A helix studded with arginines and glutamates is an awkward thing to grip: its charges are comfortable in water, and its nonpolar surface comes in small patches between them. That is the problem posed by the N-terminal helix and nearby loops of this BolA family transcriptional regulator from Bdellovibrionales, approached here with an antibody Fv.

Target: MTARELRIREIIEGSLHPTLLEIENESHMHSGPGSETHFKVLVVAPAFEGKSRIDRQRMVNDLLKNEMQTGLHALTQRALTPQEFENQKDALNFISPECRGGSKR

Starting Fv: VH: QITLKESGPTLVKPTQTLTLTCTVSGFSLTDYAVHWIRQPPGKALEWLGVILRKGFTHYNAAFMSRLTITKDNSKNQVVLTMNNMDPVDTATYYCARSEHLTFYFTYWGQGTLVTVSS VL: DIQMTQSPSSLSASVGDRVTITCKASQDISNELAWYQQKPGKAPKLLIYDASTRHTGVPDRFSGSGYGTDFTFTISSLQPEDIATYFCQQYYSAPFTFGQGTKLEIK

Predicted starting complex, target first:
Amino acid sequence: MTARELRIREIIEGSLHPTLLEIENESHMHSGPGSETHFKVLVVAPAFEGKSRIDRQRMVNDLLKNEMQTGLHALTQRALTPQEFENQKDALNFISPECRGGSKR
Amino acid sequence: QITLKESGPTLVKPTQTLTLTCTVSGFSLTDYAVHWIRQPPGKALEWLGVILRKGFTHYNAAFMSRLTITKDNSKNQVVLTMNNMDPVDTATYYCARSEHLTFYFTYWGQGTLVTVSS
Amino acid sequence: DIQMTQSPSSLSASVGDRVTITCKASQDISNELAWYQQKPGKAPKLLIYDASTRHTGVPDRFSGSGYGTDFTFTISSLQPEDIATYFCQQYYSAPFTFGQGTKLEIK
């Protein structure tokens, strides 16, 4: 797990207080330099209640703007309320496998 | 004054579980990540794992199967549990604080030597 | 895992000498490298972070440079109290890894 993944987790957990946060490094799946450039995030948080999909994306992008300025090239995100997650969780193929590097949720 | 202090047994038998407690003062565990790092005698430091401000943990894969880090924010305590100890686990164990969004170590405990032998 | 290779493993120098220690990462770690001093029986002490930034209270004779894979630590004028082991640490990727160290002695 890279330091960027740990920073993303600290930032999102500290600001949005998610009930679930999954982070996947996809840098190896893209042509181009760098190993820490492409990430997926699944964020489940009550803070998204009453927010449009565009507003949720802006909330997450604003939190991660320093990472984007320092090498985070692409961020794919799914931002859900806890209720939306419960209604959709069996259909989601976005959830990362449990990290074998010892991450716990 | 920012301090960290490790406490726990100094002698453990092979196969036993080691439990070490890091007691912190001068800062809140809700504001900073705490790491466990060990140094076998005469060898390089080995990073074991971290517990982040909100309780997320990440472990060195070499130790992941037998390592757990927990904390109690109200008691200012971070706890290392390491199962199935072996003589090669003999080392000085440190807890250390990293700065916000960085992972270098500004404050270290004094360390505690744990010897694993029959 | 990212391997950190230090050179030299030991070094002997006189008071007032310029001392240089190098650290090489097995892959690009940007500037995410720290330098520590460790005296026998003591915890490490942070000297430099982000490859070149001195930690608060660290004397000006200690400096660092580098980016990517090749990093240098320098003591511009060695003092008697600088007898210690010095080592680097990368914090680009977990597990965060340390160099084996350079034992510095004063002759």

All structures and effects on binding here are computed, so they are plausible estimates rather than measurements. Numbering is sequential along each chain, and residues not marked VH or VL are the target's. Each variant is built on and compared with the incumbent, the best design so far.

The binder bearing VH L101V/VL S93K is predicted to stick to the target far worse than the starting Fv. VH Leu101, in CDR-H3, lies against Arg7, Glu10 and Ile11, while VL Ser93, in CDR-L3, only grazes the target's N-terminus. The variant cannot be placed reliably on the target. Valine's shorter reach or lysine's added charge could be responsible, and the pair does not separate them.

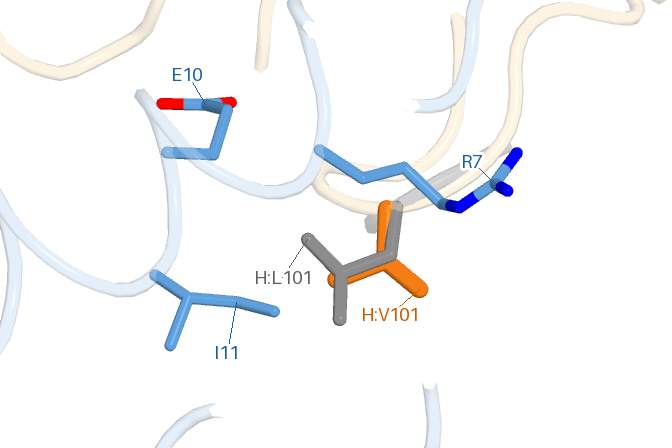
VH L101V laid onto the earlier pose, with the old side chain gray, the new one orange, and target Arg7, Glu10 and Ile11 blue. In every panel, a dashed line is a polar contact in that particular model; the text follows the consensus of the predictions, so the two can differ.

After VH L101Y/VL F96Y, the binder is expected to show a large loss in affinity. VL Phe96, in CDR-L3, rests on Leu6, so both edits bring a hydroxyl into a nonpolar contact, and the VH edit also adds a bulky ring. No convincing complex emerges. Crowding or the burial of a polar group may explain this, at either position.

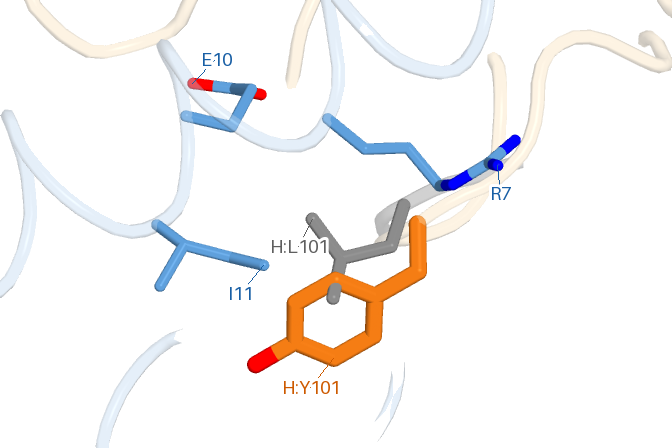
VH L101Y laid onto the earlier pose, beside target Arg7, Glu10 and Ile11.

If we introduce VH F56S, modelled binding becomes much looser. In CDR-H2, VH Phe56 gathers Met1, Leu6, Arg9 and Ser103 around its ring, bridging the helix and both ends of the target chain. With serine, the binding mode becomes uncertain, presumably because a small polar group cannot replace so broad a surface.

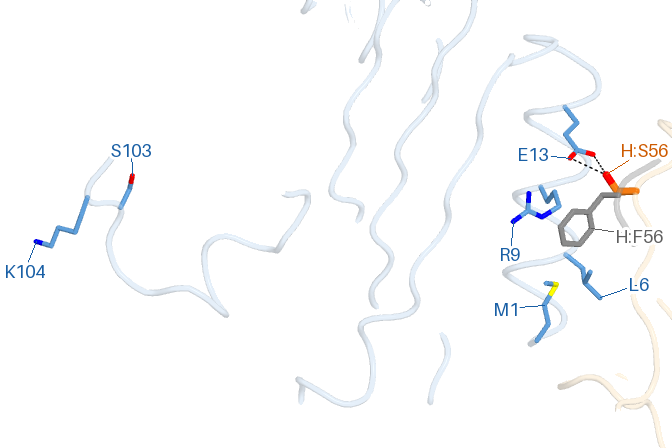
VH F56S among target residues including Met1, Leu6, Arg9 and Ser103.

The short version for VL A94N: predicted binding is far worse. VL Ala94 makes a backbone-to-backbone hydrogen bond with Met1. Asparagine could in principle keep that bond, yet the variant finds no dependable fit. I suspect that a larger side chain is hard to accommodate where the main chains run so close.

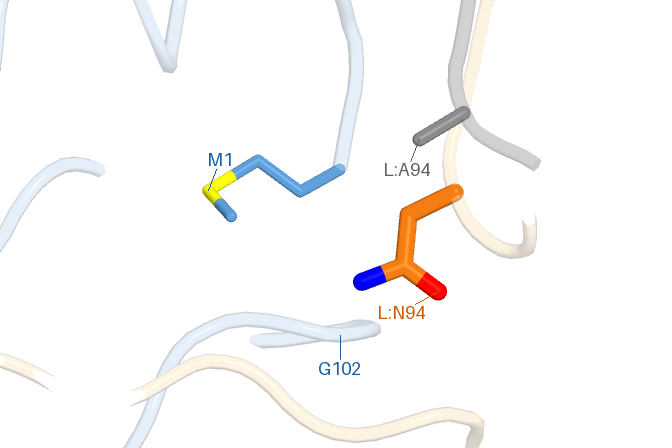
VL A94N with target Met1 and Gly102.

Consider VL Y92S, which improves predicted binding and gives a new incumbent. In CDR-L3, VL Tyr92 hydrogen-bonds through its backbone to that of Ala3 and leans its ring on Glu36. Serine keeps the bond and gives up the ring contact. That contact is apparently dispensable, and shedding the bulk may let the loop settle against the N-terminus.

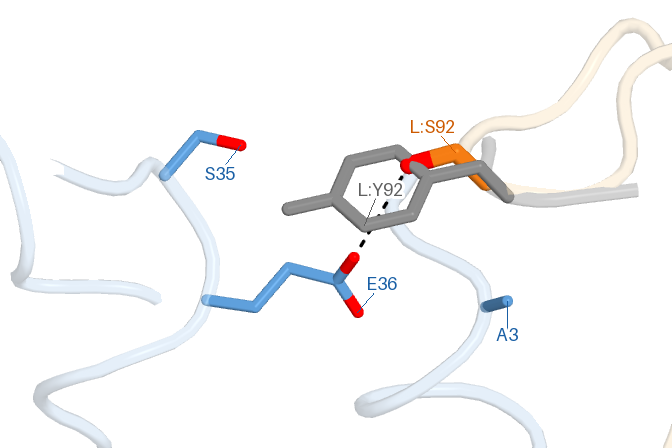
VL Y92S with target Ala3, Ser35 and Glu36.

The binder bearing VH L52F is predicted to hold the target less well than the incumbent. VH Leu52, in CDR-H2, sits against Arg9 and Glu10; phenylalanine keeps Glu10 but trades Arg9 for Leu6. VH His58 also picks up Leu6, while VH Phe56 loses Met1 and Leu6, and VL Ser93 loses the hydrogen bond it makes to the Met1 backbone in the incumbent. The new ring seems to gain its place at its neighbours' expense.

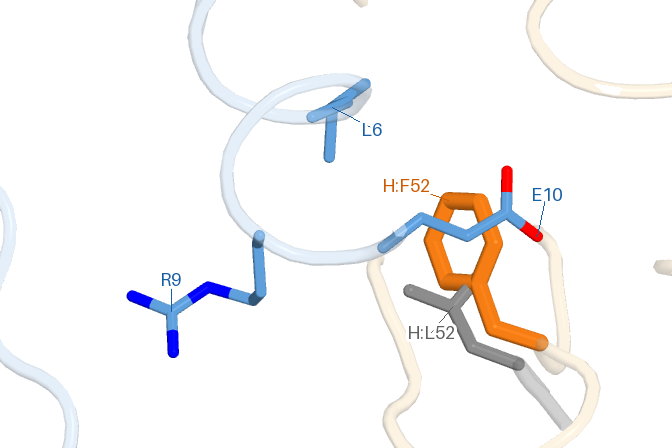
VH L52F with target Leu6, Arg9 and Glu10.

After VL S93F, computed affinity is about level with that of the incumbent, which stays. Serine's hydrogen bond to the Met1 backbone gives way to ring contacts with Thr2 and Ser35, and VH Phe56 slips off Met1. The new packing plausibly just pays for what is lost.

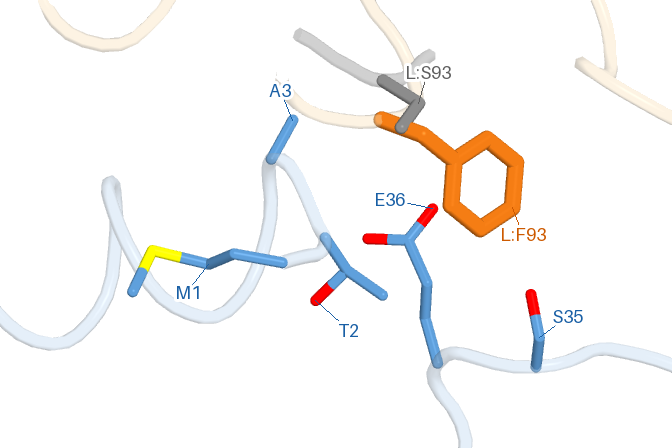
VL S93F with target Met1, Thr2, Ala3, Ser35 and Glu36.

If we introduce VH L101V alone, we can expect much looser binding. Where leucine spans Arg7, Glu10 and Ile11, valine leaves no well-defined complex. It is a carbon shorter and branches next to the backbone, so it probably cannot reach across that patch. This edit would suffice to explain the earlier loss with VL S93K, whose own effect remains unknown.

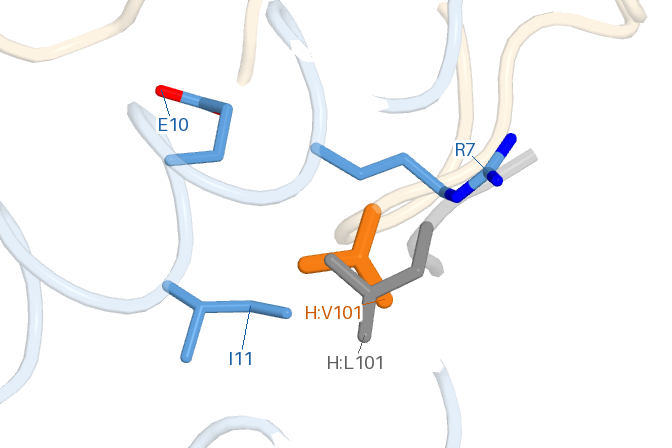
VH L101V with target Arg7, Glu10 and Ile11.

The short version for VH L101T: far worse binding is predicted. Threonine has roughly valine's shape, with a hydroxyl in place of a methyl, and again no trustworthy arrangement replaces leucine's contacts with the helix. Polarity offers no rescue despite the nearby charges, which suggests that nonpolar reach is what matters.

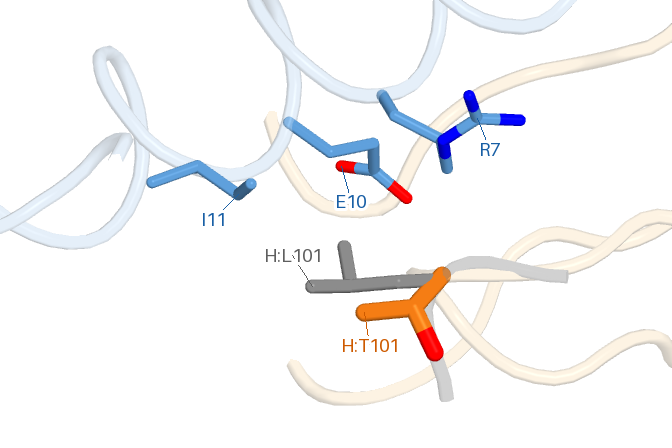
VH L101T with target Arg7, Glu10 and Ile11.

Consider VL Y91H, which strengthens modelled binding and joins VL Y92S in the incumbent. Tyrosine and histidine alike merely brush Ala3 from this CDR-L3 position. The new ring is smaller and more polar, but the contacts do not explain the gain.

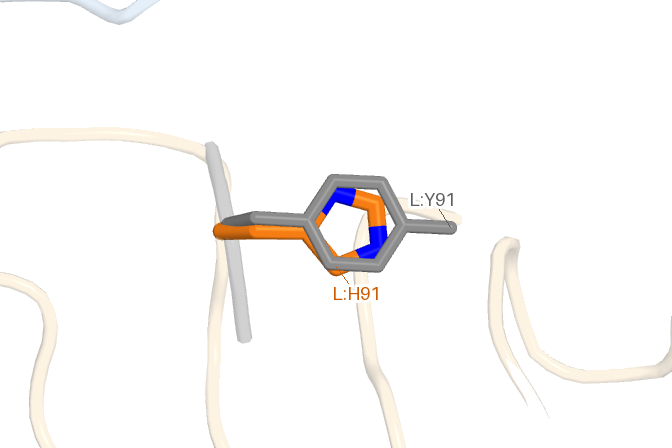
VL Y91H, with no target residue near enough to be drawn.

The binder bearing VL S93V/A94M is expected to stick far less well than the incumbent. Both original residues hydrogen-bond to the Met1 backbone, and the variant has no settled position on the target. Valine removes a hydroxyl, and methionine adds length. Since VL position 93 tolerates phenylalanine while VL position 94 fares badly with asparagine, I lean toward blaming the methionine, though neither edit is tested alone.

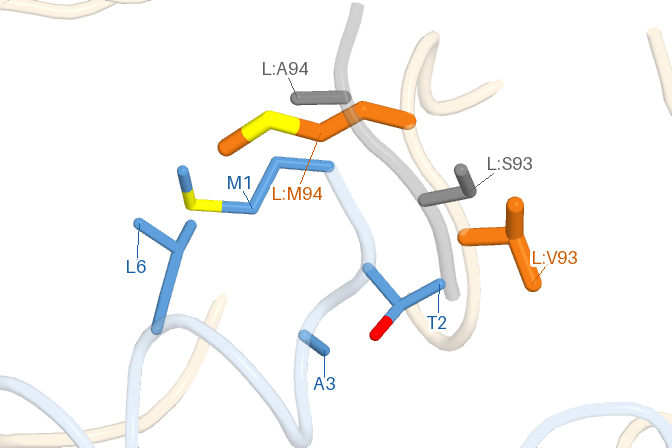
VL S93V/A94M with target Met1, Thr2, Ala3 and Leu6.

After VH F103M, the binder shows a steep drop in predicted affinity. In the incumbent's CDR-H3, VH Phe103 covers Ala3, Leu6 and Arg7. Methionine keeps Ala3 and Leu6 but lets go of Arg7. Fresh contacts from VH Phe56, VH Thr57 and VH His58 to the target's tail, from Gly102 to Lys104, do not compensate. A flexible chain is probably a poor substitute for a flat, rigid ring on this face of the helix.

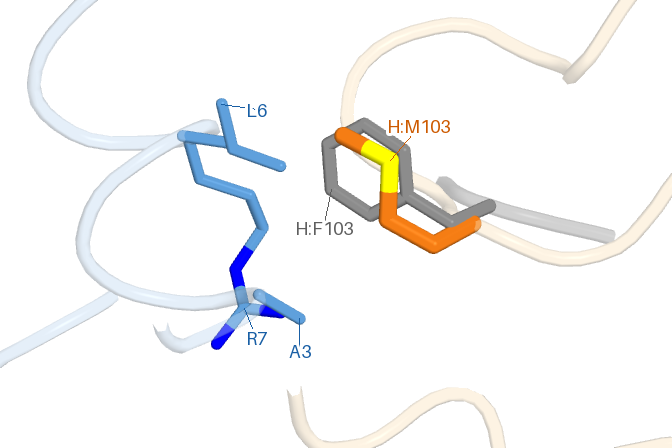
VH F103M with target Ala3, Leu6 and Arg7.

If we introduce VL F96G, computed binding loosens sharply. Glycine removes the ring that meets Leu6, and the Fv no longer takes up a credible position. It likely leaves a cavity beside that leucine and makes CDR-L3 more flexible too.

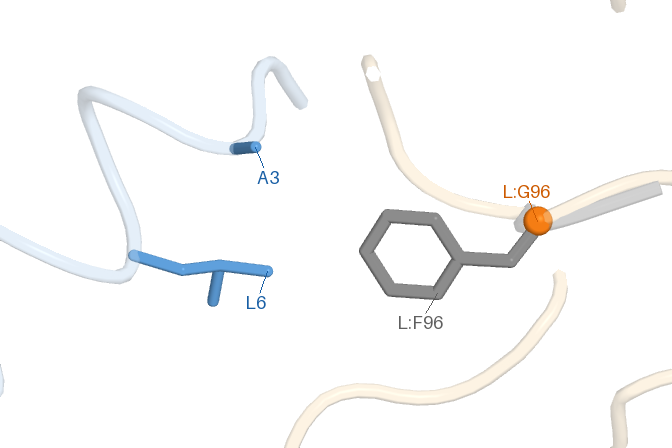
VL F96G laid onto the earlier pose, beside target Ala3 and Leu6.

The short version for VH T57Q/F103L: expected binding is much weaker. VH Thr57, in CDR-H2, has no consistent target contact in the incumbent, whereas VH Phe103 presses on Ala3, Leu6 and Arg7. The variant's geometry is too uncertain to read. Given the methionine result, losing the ring is the likelier cause, but the glutamine cannot be cleared.

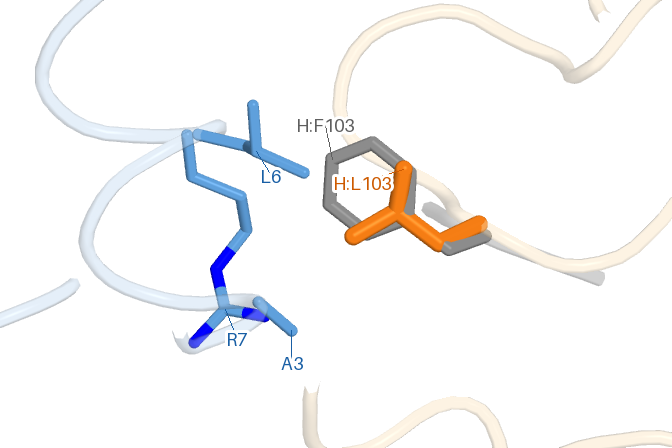
VH F103L with target Ala3, Leu6 and Arg7.

Consider VH F103T, which greatly weakens predicted binding. Threonine still reaches Ala3 but loses both Leu6 and Arg7. Together with the methionine and leucine variants, this suggests that the position needs the full breadth of an aromatic ring.

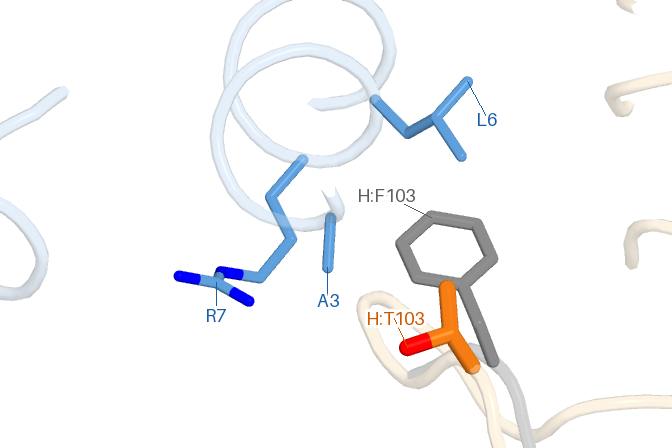
VH F103T with target Ala3, Leu6 and Arg7.

The binder bearing VH K54R is predicted to grip less well than the incumbent. VH Lys54, in CDR-H2, lies along Glu13 and Gly14 at the far end of the helix. Arginine keeps the positive charge and the Glu13 contact, but exchanges Gly14 for a hydrogen bond to His17. That bond, in competition with water, may be worth less than lysine's fit along the helix.

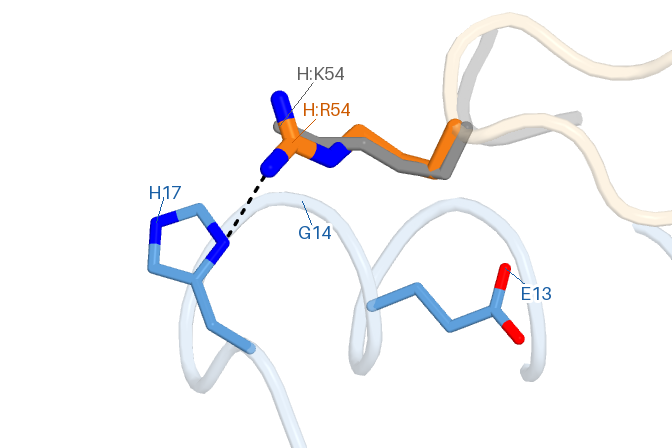
VH K54R with target Glu13, Gly14 and His17.

After VH G55Y/H100Y, the binder shows a gain in predicted affinity and becomes the incumbent. Neither VH Gly55 in CDR-H2 nor VH His100 in CDR-H3 has a lasting target contact. VH Tyr55 has none either, and VH Tyr100 only skims Glu10 and Ile11. The rings might steady their loops, but the contacts explain little, and neither edit can be credited alone.

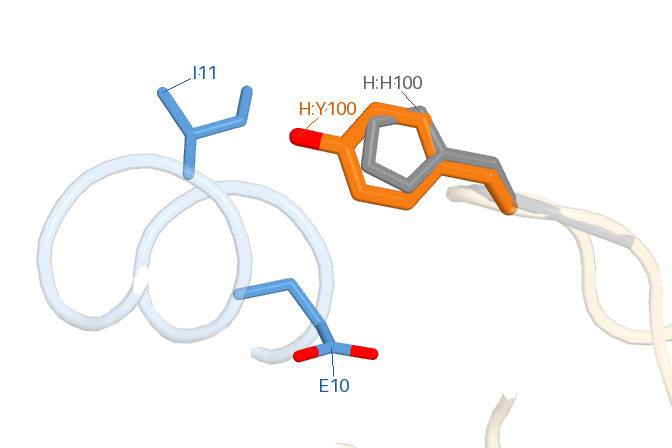
VH H100Y with target Glu10 and Ile11.

The best design overall therefore carries VH G55Y/H100Y and VL Y91H/Y92S. It has a confidently modelled interface and is predicted to bind far better than the starting Fv.

Final Fv: VH: QITLKESGPTLVKPTQTLTLTCTVSGFSLTDYAVHWIRQPPGKALEWLGVILRKYFTHYNAAFMSRLTITKDNSKNQVVLTMNNMDPVDTATYYCARSEYLTFYFTYWGQGTLVTVSS VL: DIQMTQSPSSLSASVGDRVTITCKASQDISNELAWYQQKPGKAPKLLIYDASTRHTGVPDRFSGSGYGTDFTFTISSLQPEDIATYFCQQHSSAPFTFGQGTKLEIK

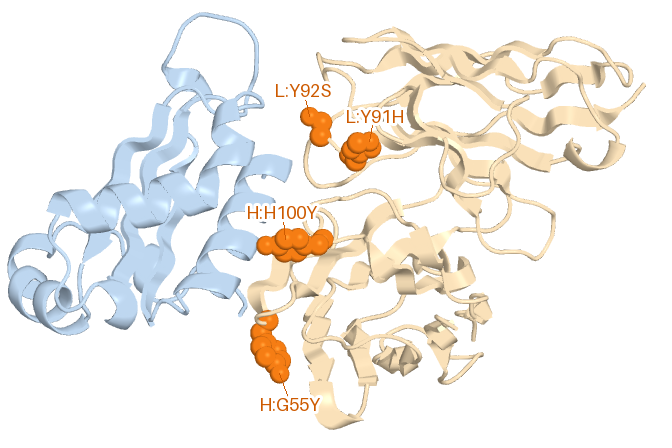
The whole final complex, with the target pale blue, the binder pale orange and the side chains that differ from the start as orange spheres.

What the predictions favor against this target is a closely fitted nonpolar core on the helix: leucine at VH 101 for Arg7 and Ile11, leucine at VH 52 for Arg9 and Glu10, and phenylalanines at VH 56, VH 103 and VL 96 around Leu6. Complementary charges border that core. Lysine is preferred to arginine at VH 54, beside Glu13, and salt bridges join VH Arg53 to Glu10 and VL Glu32 to Arg7, though no variant tests them.

The target's N-terminus is held through its backbone, which appears to suit small residues at VL 92 and VL 94, while VL 93 accepts serine or phenylalanine. The predictions argue against shrinking the core side chains or making them polar, and against enlarging VH Leu52 or VL Ala94. They leave room for improvement at the margins, in serine at VL 92, histidine at VL 91 and the paired tyrosines at VH 55 and VH 100.